# Reading a minibinder interface, side chain by side chain

The target is a DUF4065 domain-containing protein from Clostridium, possibly a single domain of it. Its binding site combines a helical surface with neighbouring loops.

Target sequence: MHNALDIAKYIINKCIELRRPVSNLQLQKILYYVQGEFMKNNDGEALFQDDIMAWQYGPVVPDVYYTFNGYSSSDITNYQGNVQIDQSERDVIDPVIISKSNLNAWTLVEQTHSEFPWRDTYNNGEKIITKEKMREFFCN

Starting minibinder, 74 residues: MPLSEEQKNEVFKVFADFPELPELVEYEELRAIMNAPDPSIAIKKLEKVGKRLDSKMSPKARKALKELIEKLKQ

A model of the two together, with the target as the first chain:
Amino acid sequence: MHNALDIAKYIINKCIELRRPVSNLQLQKILYYVQGEFMKNNDGEALFQDDIMAWQYGPVVPDVYYTFNGYSSSDITNYQGNVQIDQSERDVIDPVIISKSNLNAWTLVEQTHSEFPWRDTYNNGEKIITKEKMREFFCN
Amino acid sequence: MPLSEEQKNEVFKVFADFPELPELVEYEELRAIMNAPDPSIAIKKLEKVGKRLDSKMSPKARKALKELIEKLKQ
């Protein structure tokens, strides 16, 4: 099981290679969808251990957010170095990265706001989008 | 004519770049701007935000909001 920063670095590198670098806000939403789709394809097992928080503008992994905060809304164009991700993991997450990196940040915010995991967490005044809520939404 | 996806992205970038804006503008107010039925309504809402928050915004945020409004008028 990875930490979220390693997965985030892989996402950034993949998007640079696709010639579609992403902003920090896009990165947070892609990271959220990568986790959910991995759970869907792996019996509810998480790809990364870090908690995803329900912030006003959608799901965020704070350690990742603050790592890349220096780019503000600008695309993250610096290659992050090698990250060891198994081929079986890449097969699941690469399609998510490809599809979600085509969407602007506001579109991704609206999608996550309309979905049970963020909406239920935020509307109940809770901070952590639990893995249980993610399994309920993505695995069903 | 509602805002285009590119125009919505430009609005959201300003709010993302200047953290005092999302602290002082609720998500539903920003959503109302994004979903305005035409650009003149979005512009009026943004102008009201600028007036309401004038003393609370940094000089860079104020400039960025003014430039956004001018761009939307074109």
């Amino acid at each position: 099981m990875h930490n979220a920063l390693d997965i985030a670095k892989y996402i950034i590198n993949k998007c640079i290679e696709l010639r579609r670098p992403v902003s920090n806000l896009q990165l947070q939403k892609i990271l959220y969808y990568v986790q959910g789709e991995f759970m869907k394809n792996n019996d509810g097992e998480a790809l990364f251990q870090d908690d995803i928080m329900a912030w006003q503008y959608g799901p965020v992994v704070p350690d990742v957010y603050y790592t890349f905060n220096g780019y503000s809304s600008s695309d993250i164009t610096n290659y992050q170095g090698n990250v060891q991700i198994d081929q079986s993991e890449r097969d699941v997450i690469d399609p998510v990265i490809i599809s979600k990196s085509n969407l602007n940040a506001w579109t991704l915010v609206e999608q996550t706001h309309s979905e049970f995991p963020w909406r239920d967490t935020y509307n109940n005044g809770e901070k952590i989008i639990t893995k249980e809520k993610m399994r309920e939404f993505f695995c069903n | 004519m509602p805002l285009s996806e590119e125009q919505k992205n430009e609005v959201f970038k300003v709010f993302a770049d200047f953290p005092e804006l999302p602290e002082l503008v609720e998500y539903e107010e920003l959503r109302a701007i994004m979903n305005a039925p035409d650009p003149s309504i979005a512009i009026k809402k943004l102008e009201k935000v600028g007036k309401r928050l004038d003393s609370k915004m940094s000089p860079k945020a104020r400039k960025a909001l003014k430039e956004l409004i001018e761009k939307l008028k074109q």

The target's helices supply Leu25, Ala105, Trp106, Thr107, Val109, Glu110 and His113 to the site, and its loops supply Gln56, Tyr57, Ser72, Ser73 and Asn104. All structures and binding changes here are computed predictions, not observations.

Every replacement is in the binder. Each variant is compared with the incumbent, the best design so far, and its replacements carry forward only if it takes the incumbent's place.

## Binder helices 1 and 3

The Ala16Gly+Arg31Gln variant looks like a large step backward in predicted binding. In the incumbent, Ala16 grazes target Leu25 and Ser73, while Arg31 lies against target Trp106 and forms a salt bridge with Glu110. The variant has no reliable pose, but glycine may loosen helix 1, and glutamine lacks the charge for that bridge.

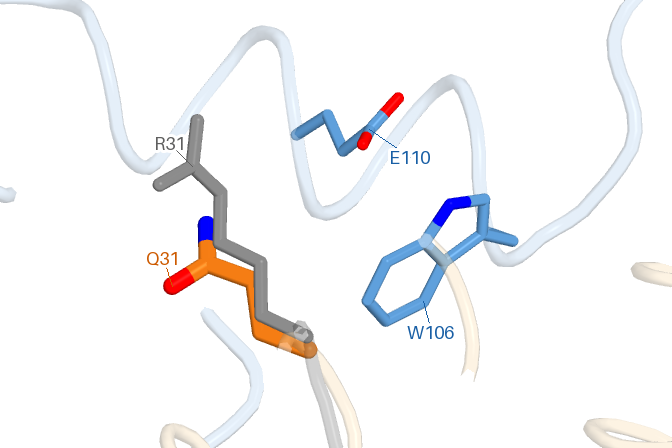
Arg31Gln near target Trp106 and Glu110, with the old side chain gray, the new one orange and target residues blue. Each close-up shows one of several predicted models, with close polar atoms joined by dashes; the text follows the consensus of the predictions, so the two can differ.

If Asp17Arg+Asn35Leu is applied, binding is predicted to go down. Asp17 hydrogen-bonds to both the backbone and side chain of target Ser73, whereas Asn35 only brushes target Glu110. The new contacts are uncertain, though arginine, a hydrogen-bond donor, is an unlikely substitute for an acceptor.

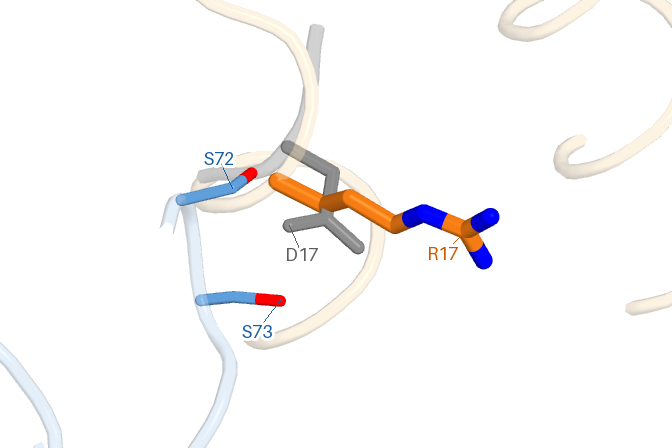
Asp17Arg beside target Ser72 and Ser73.

The modelled grip of Arg31Ser+Met34Leu is far looser than before. Both original side chains reach from helix 3 to target Trp106. A short serine and a branched leucine may cover its ring less well, but no dependable structure confirms this.

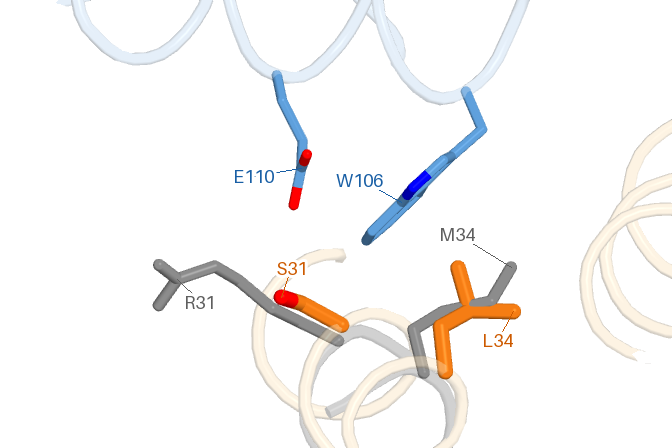
Arg31Ser+Met34Leu with target Trp106 and Glu110.

Glu10Leu+Phe12Tyr looks like a setback in the prediction. Glu10 has no steady partner on the target, but Phe12 nestles among target Leu25, Tyr57, Ala105, Trp106 and Val109. The variant cannot be placed with confidence; one plausible cost is burying tyrosine's hydroxyl in that nonpolar pocket.

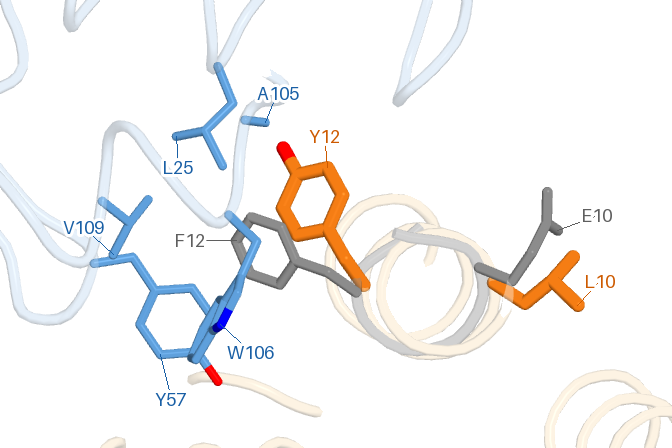
Glu10Leu+Phe12Tyr with target Leu25, Tyr57, Ala105, Trp106 and Val109.

With Glu5His+Asn9His, computed binding drops sharply. Glu5 only skims target Asn104 and Thr107, and Asn9 skims target Asn104 and Ala105. Such faint contacts do not explain the loss, and the variant yields no trustworthy pose.

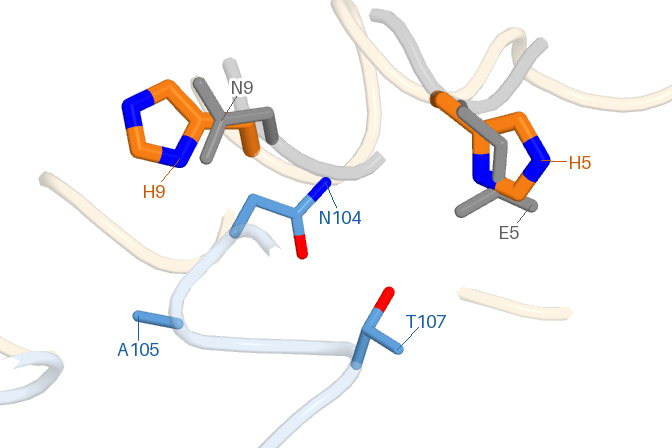
Glu5His+Asn9His near target Asn104, Ala105 and Thr107.

## Around target Tyr57 and Trp106

The predicted grip of Ala16Met+Pro22Gly is far tighter than before. Where alanine hardly reaches the target, Met16 settles against target Leu25 and Tyr57. In helix 2, Pro22's packing against target Tyr57 and backbone hydrogen bond to Gln56 give way to a bond from the Gly22 backbone to target Tyr57. Binder Tyr27 also gains contact with target Val109.

Fuller nonpolar packing and a freer backbone could both contribute, but their effects are not separated. This variant becomes the incumbent.

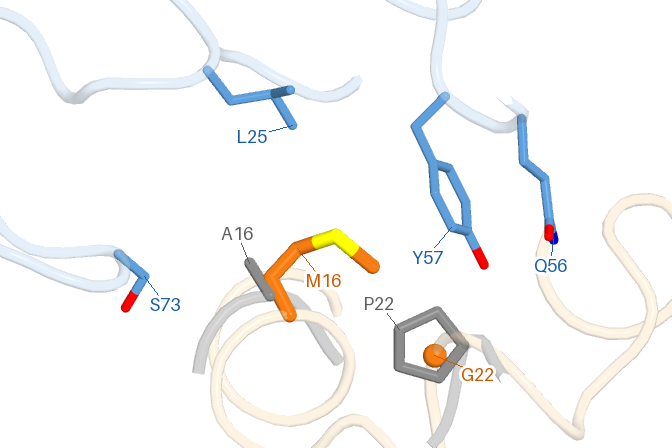
Ala16Met+Pro22Gly among target Leu25, Gln56, Tyr57 and Ser73.

Lys13Leu+Met16Ser looks like a major retreat in modelled binding. Lys13 rests against target Ser73, and Met16 against target Leu25 and Tyr57. Although the new arrangement is unresolved, serine is probably too short and polar to fill methionine's space.

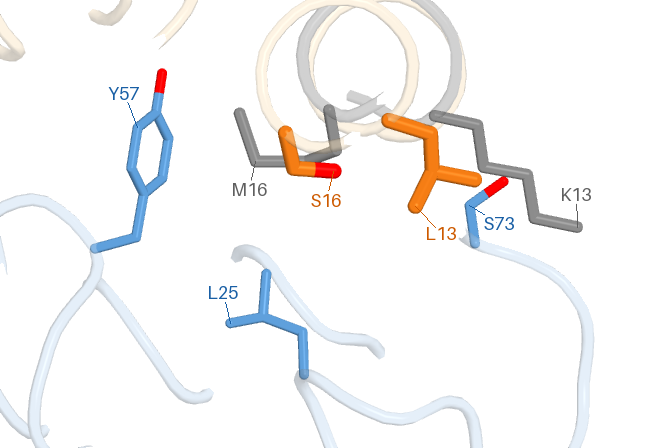
Lys13Leu+Met16Ser with target Leu25, Tyr57 and Ser73.

If the binder takes Tyr27Thr+Met34Gln, binding is expected to fall steeply. Tyr27, in helix 3, touches target Tyr57, Trp106, Val109 and His113 and hydrogen-bonds to Glu110. No convincing pose emerges, but threonine could hardly span that surface, and glutamine brings a polar amide to where Met34 meets target Trp106.

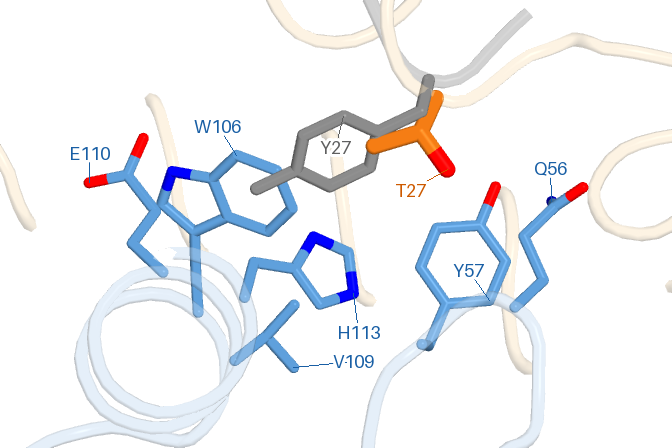
Tyr27Thr among target Gln56, Tyr57, Trp106, Val109, Glu110 and His113.

The computed hold of Gly22Pro+Leu30Phe is much looser. Proline recovers its earlier contacts in place of glycine's hydrogen bond, and Phe30 meets target Tyr57 and Trp106, as leucine does. Binder Tyr27 gains contacts with target Gln56, but Lys13 leaves target Ser73 and Arg31 leaves target Trp106. The stiffer backbone, the bulkier ring or both may shift how the binder sits.

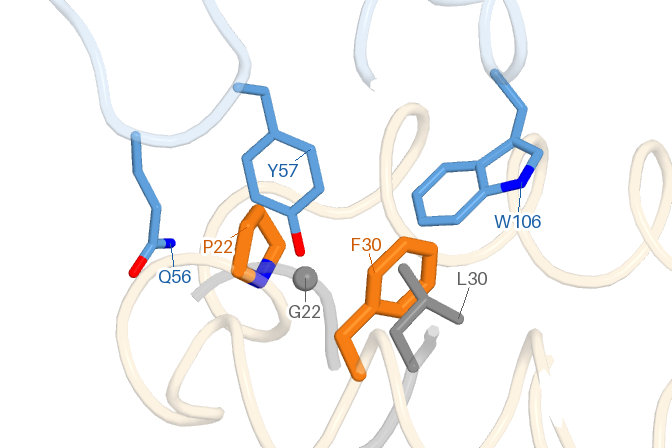
Gly22Pro+Leu30Phe beside target Gln56, Tyr57 and Trp106.

Leu30Met+Met34Leu looks like a step down in predicted affinity. Both positions keep their aromatic partners, yet hydrogen bonds from Gly22 to target Tyr57 and from Tyr27 to target Glu110 disappear. Binder Asn9 gains contact with target Asn104, and the binder's Val25 backbone bonds to target Tyr57, apparently without compensating. Even conservative replacements can rearrange their surroundings.

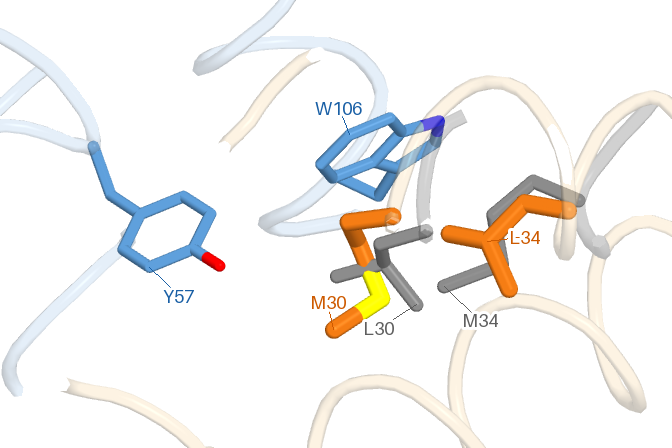
Leu30Met+Met34Leu with target Tyr57 and Trp106.

## Along binder helix 1

With Glu5His+Met16Arg, predicted binding goes far down. In the incumbent, Glu5 hydrogen-bonds to target Asn104, and Met16 covers target Leu25 and Tyr57. The variant's placement is uncertain, but arginine's charge probably suits that nonpolar patch poorly, despite its reach.

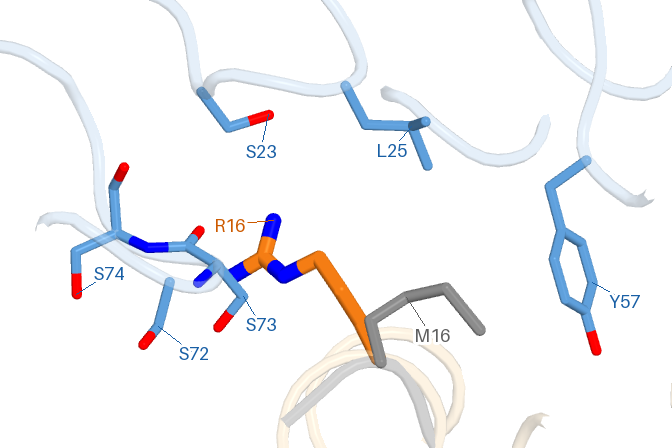
Met16Arg, laid onto the incumbent's pose, near target Ser23, Leu25, Tyr57, Ser72, Ser73 and Ser74.

The modelled grip of Lys13Ala+Met34Trp is much weaker. Alanine removes most of the side chain that meets target Ser73, while tryptophan may crowd target Trp106. Without a credible pose, neither explanation can be singled out.

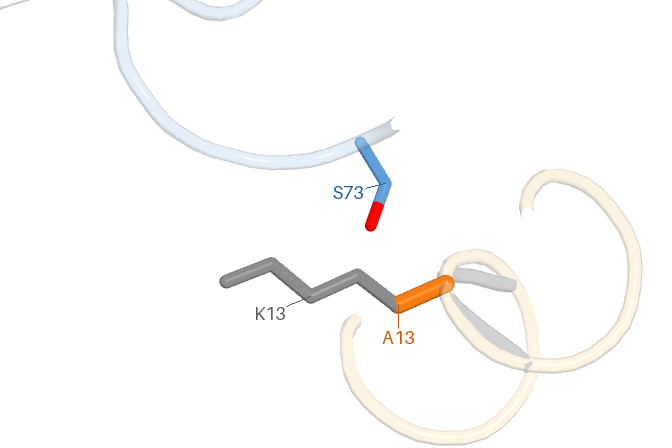
Lys13Ala, laid onto the incumbent's pose, beside target Ser73.

Phe12Tyr+Asp17Leu looks like a severe loss in the computation. Tyrosine again adds a hydroxyl at the nonpolar pocket, and leucine's side chain cannot reproduce aspartate's hydrogen bonds to target Ser73. Either could hurt, though the bound geometry remains unclear.

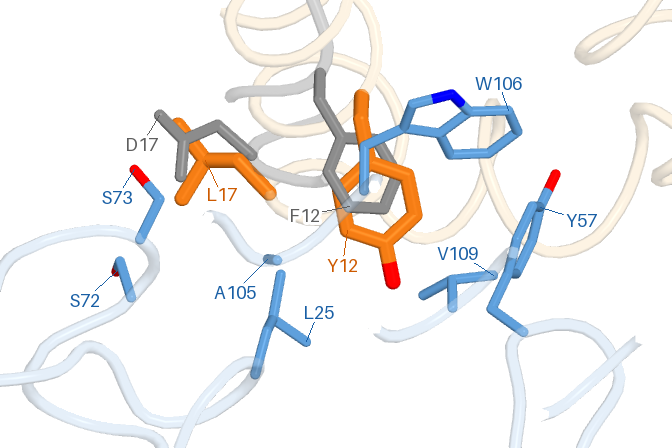
Phe12Tyr+Asp17Leu with target Leu25, Tyr57, Ser73, Trp106 and their neighbours.

If Glu5Gln+Glu23Ala is applied, binding is expected to decline. Gln5 keeps the hydrogen bond to target Asn104 and adds one to Thr107, while Ala23 gives up only a glancing contact with target Gln56. These contacts do not explain the decline, though removing two negative charges might matter.

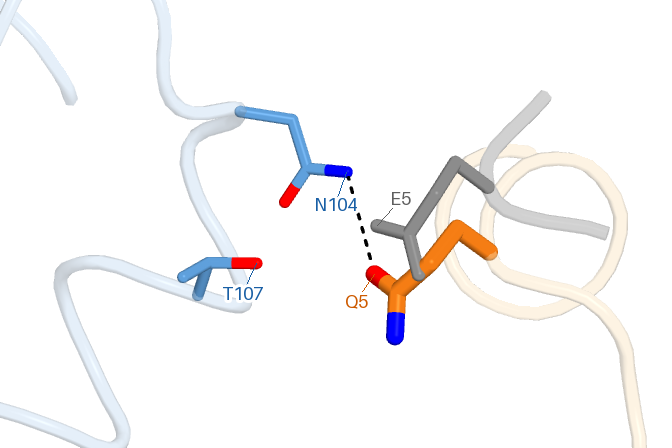
Glu5Gln beside target Asn104 and Thr107.

The predicted grip of Asn9Asp+Arg62Lys is tighter than before. Asp9 rests against target Asn104, which asparagine only brushes; position 62, in helix 5, has no steady target contact with either side chain. Binder Lys8 gains contact with target Trp106, while Glu5 loses its bond to target Asn104. Binder Tyr27 trades target Val109 and Glu110 for packing and a backbone hydrogen bond with Gln56.

Location makes Asp9 the likelier contributor, but it is not tested alone. Both replacements enter the new incumbent.

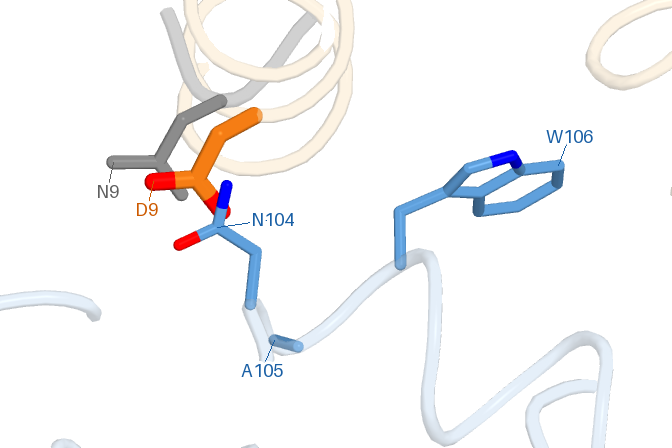
Asn9Asp near target Asn104, Ala105 and Trp106.

## Binder helix 2 and the target's aromatic surface

Honestly, Pro19Ser+Gly22Ser looks like a wash in predicted binding. Position 19 has no steady target contact before or after, and the backbone hydrogen bond from position 22 moves from target Tyr57 to Gln56. Glycine therefore seems not to be essential there. The incumbent stays.

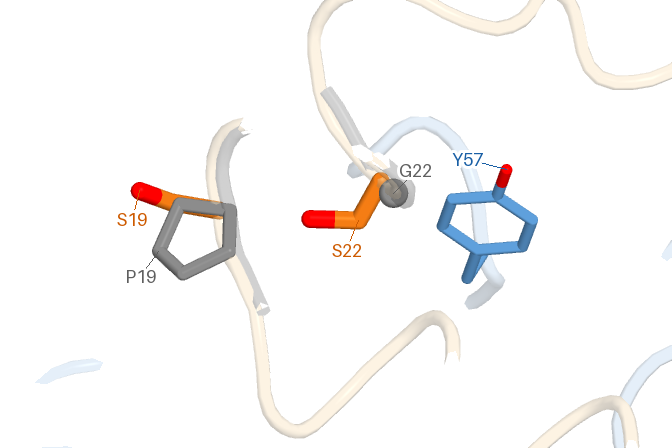
Pro19Ser+Gly22Ser with target Tyr57.

With Tyr27Val+Met34Trp, computed binding falls a long way. Val27 retains target Gln56, Tyr57 and His113 but misses Trp106, while Trp34 touches target Trp106 and Glu110. Binder Leu30 also loses target Trp106, and Glu5 and Asp9 lose their partners. New hydrogen bonds to target Gln56 and His113 seem unable to offset the disturbed packing.

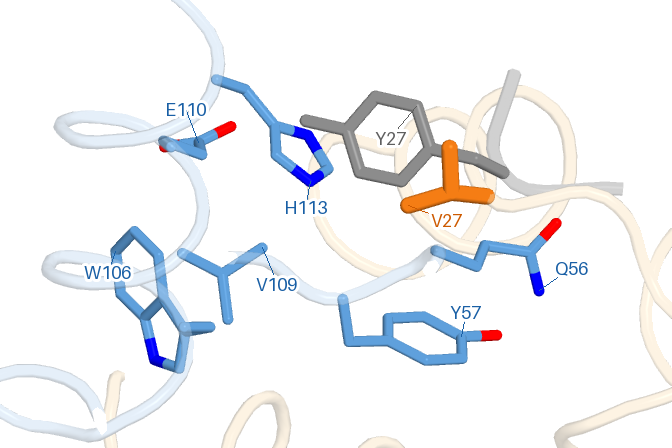
Tyr27Val among target Gln56, Tyr57, Trp106, Val109, Glu110 and His113.

The expected hold of Leu30Val+Met34Tyr is far looser. The shorter Val30 loses target Trp106 and scarcely reaches Tyr57, while Tyr34 stays on target Trp106 and hydrogen-bonds to Glu110. Contacts shuffle elsewhere too, with Phe12 losing target Val109 and Asp9 losing target Asn104. A gap at position 30 or excess bulk at 34 could be responsible.

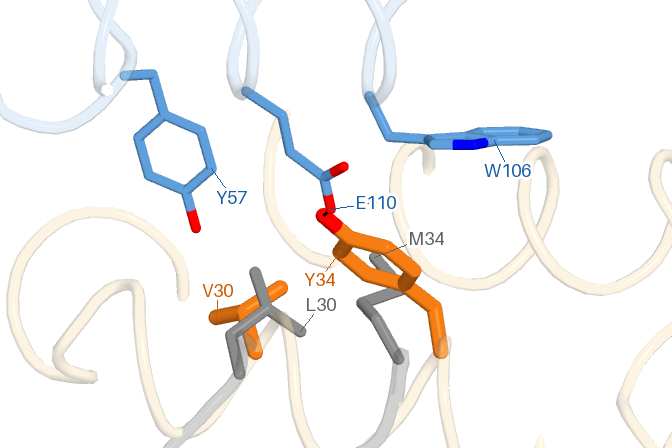
Leu30Val+Met34Tyr beside target Tyr57, Trp106 and Glu110.

Phe12Tyr+Met16Gly looks like a large step backward in the model. Phe12 and Met16 share target Leu25 and Tyr57, so this variant adds polarity and removes packing at the same patch. That is a plausible cause, though no firm pose supports it.

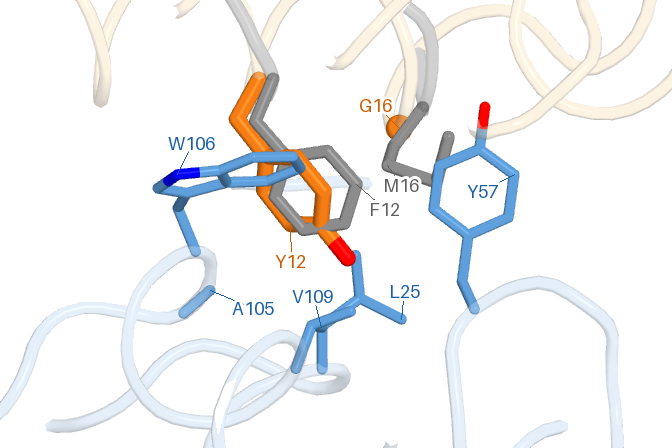
Phe12Tyr+Met16Gly with target Leu25, Tyr57, Ala105, Trp106 and Val109.

## The whole interface

The best design carries Asn9Asp+Ala16Met+Pro22Gly+Arg62Lys. It is predicted to bind far better than the start, with a confidently modelled interface.

Final sequence: MPLSEEQKDEVFKVFMDFPELGELVEYEELRAIMNAPDPSIAIKKLEKVGKRLDSKMSPKAKKALKELIEKLKQ

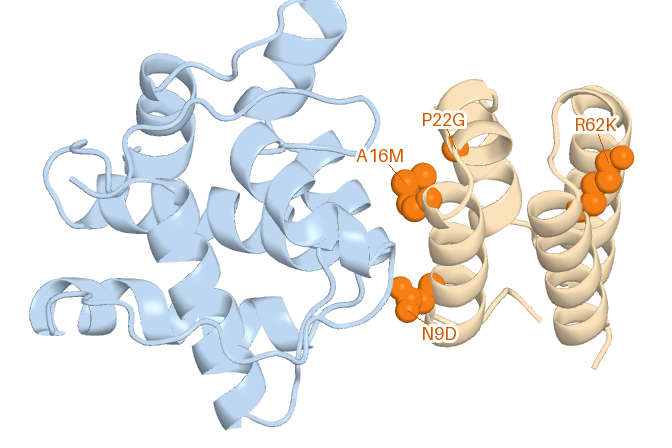
The final complex, with the target pale blue, the binder pale orange and side chains that differ from the start as orange spheres.

Because replacements come in pairs, preferences at single positions are inferences. Chiefly, the predictions favor well-fitted nonpolar cover for target Leu25, Tyr57 and Trp106. Binder helix 1 supplies a plain aromatic ring at Phe12 and a long, uncharged chain at Met16. Helix 3 adds the broad ring of Tyr27 and the medium-sized hydrophobic Leu30 and Met34, while the long chains of binder Lys8 and Arg31 also lie against target Trp106.

Around this core, they favor a hydrogen-bond acceptor at Asp17 and a long side chain at Lys13, both facing target Ser73. Acidic Glu5 and Asp9 suit target Thr107 and Asn104, and a small residue at binder position 22 can offer its backbone to target Gln56 or Tyr57.

The predictions disfavor variants with tyrosine at binder position 12, tiny or charged residues at 16, shorter side chains at 27 or 31, reshaping at 30, or large rings at 34. Extra hydrogen bonds appear to be a poor trade for packing around target Trp106.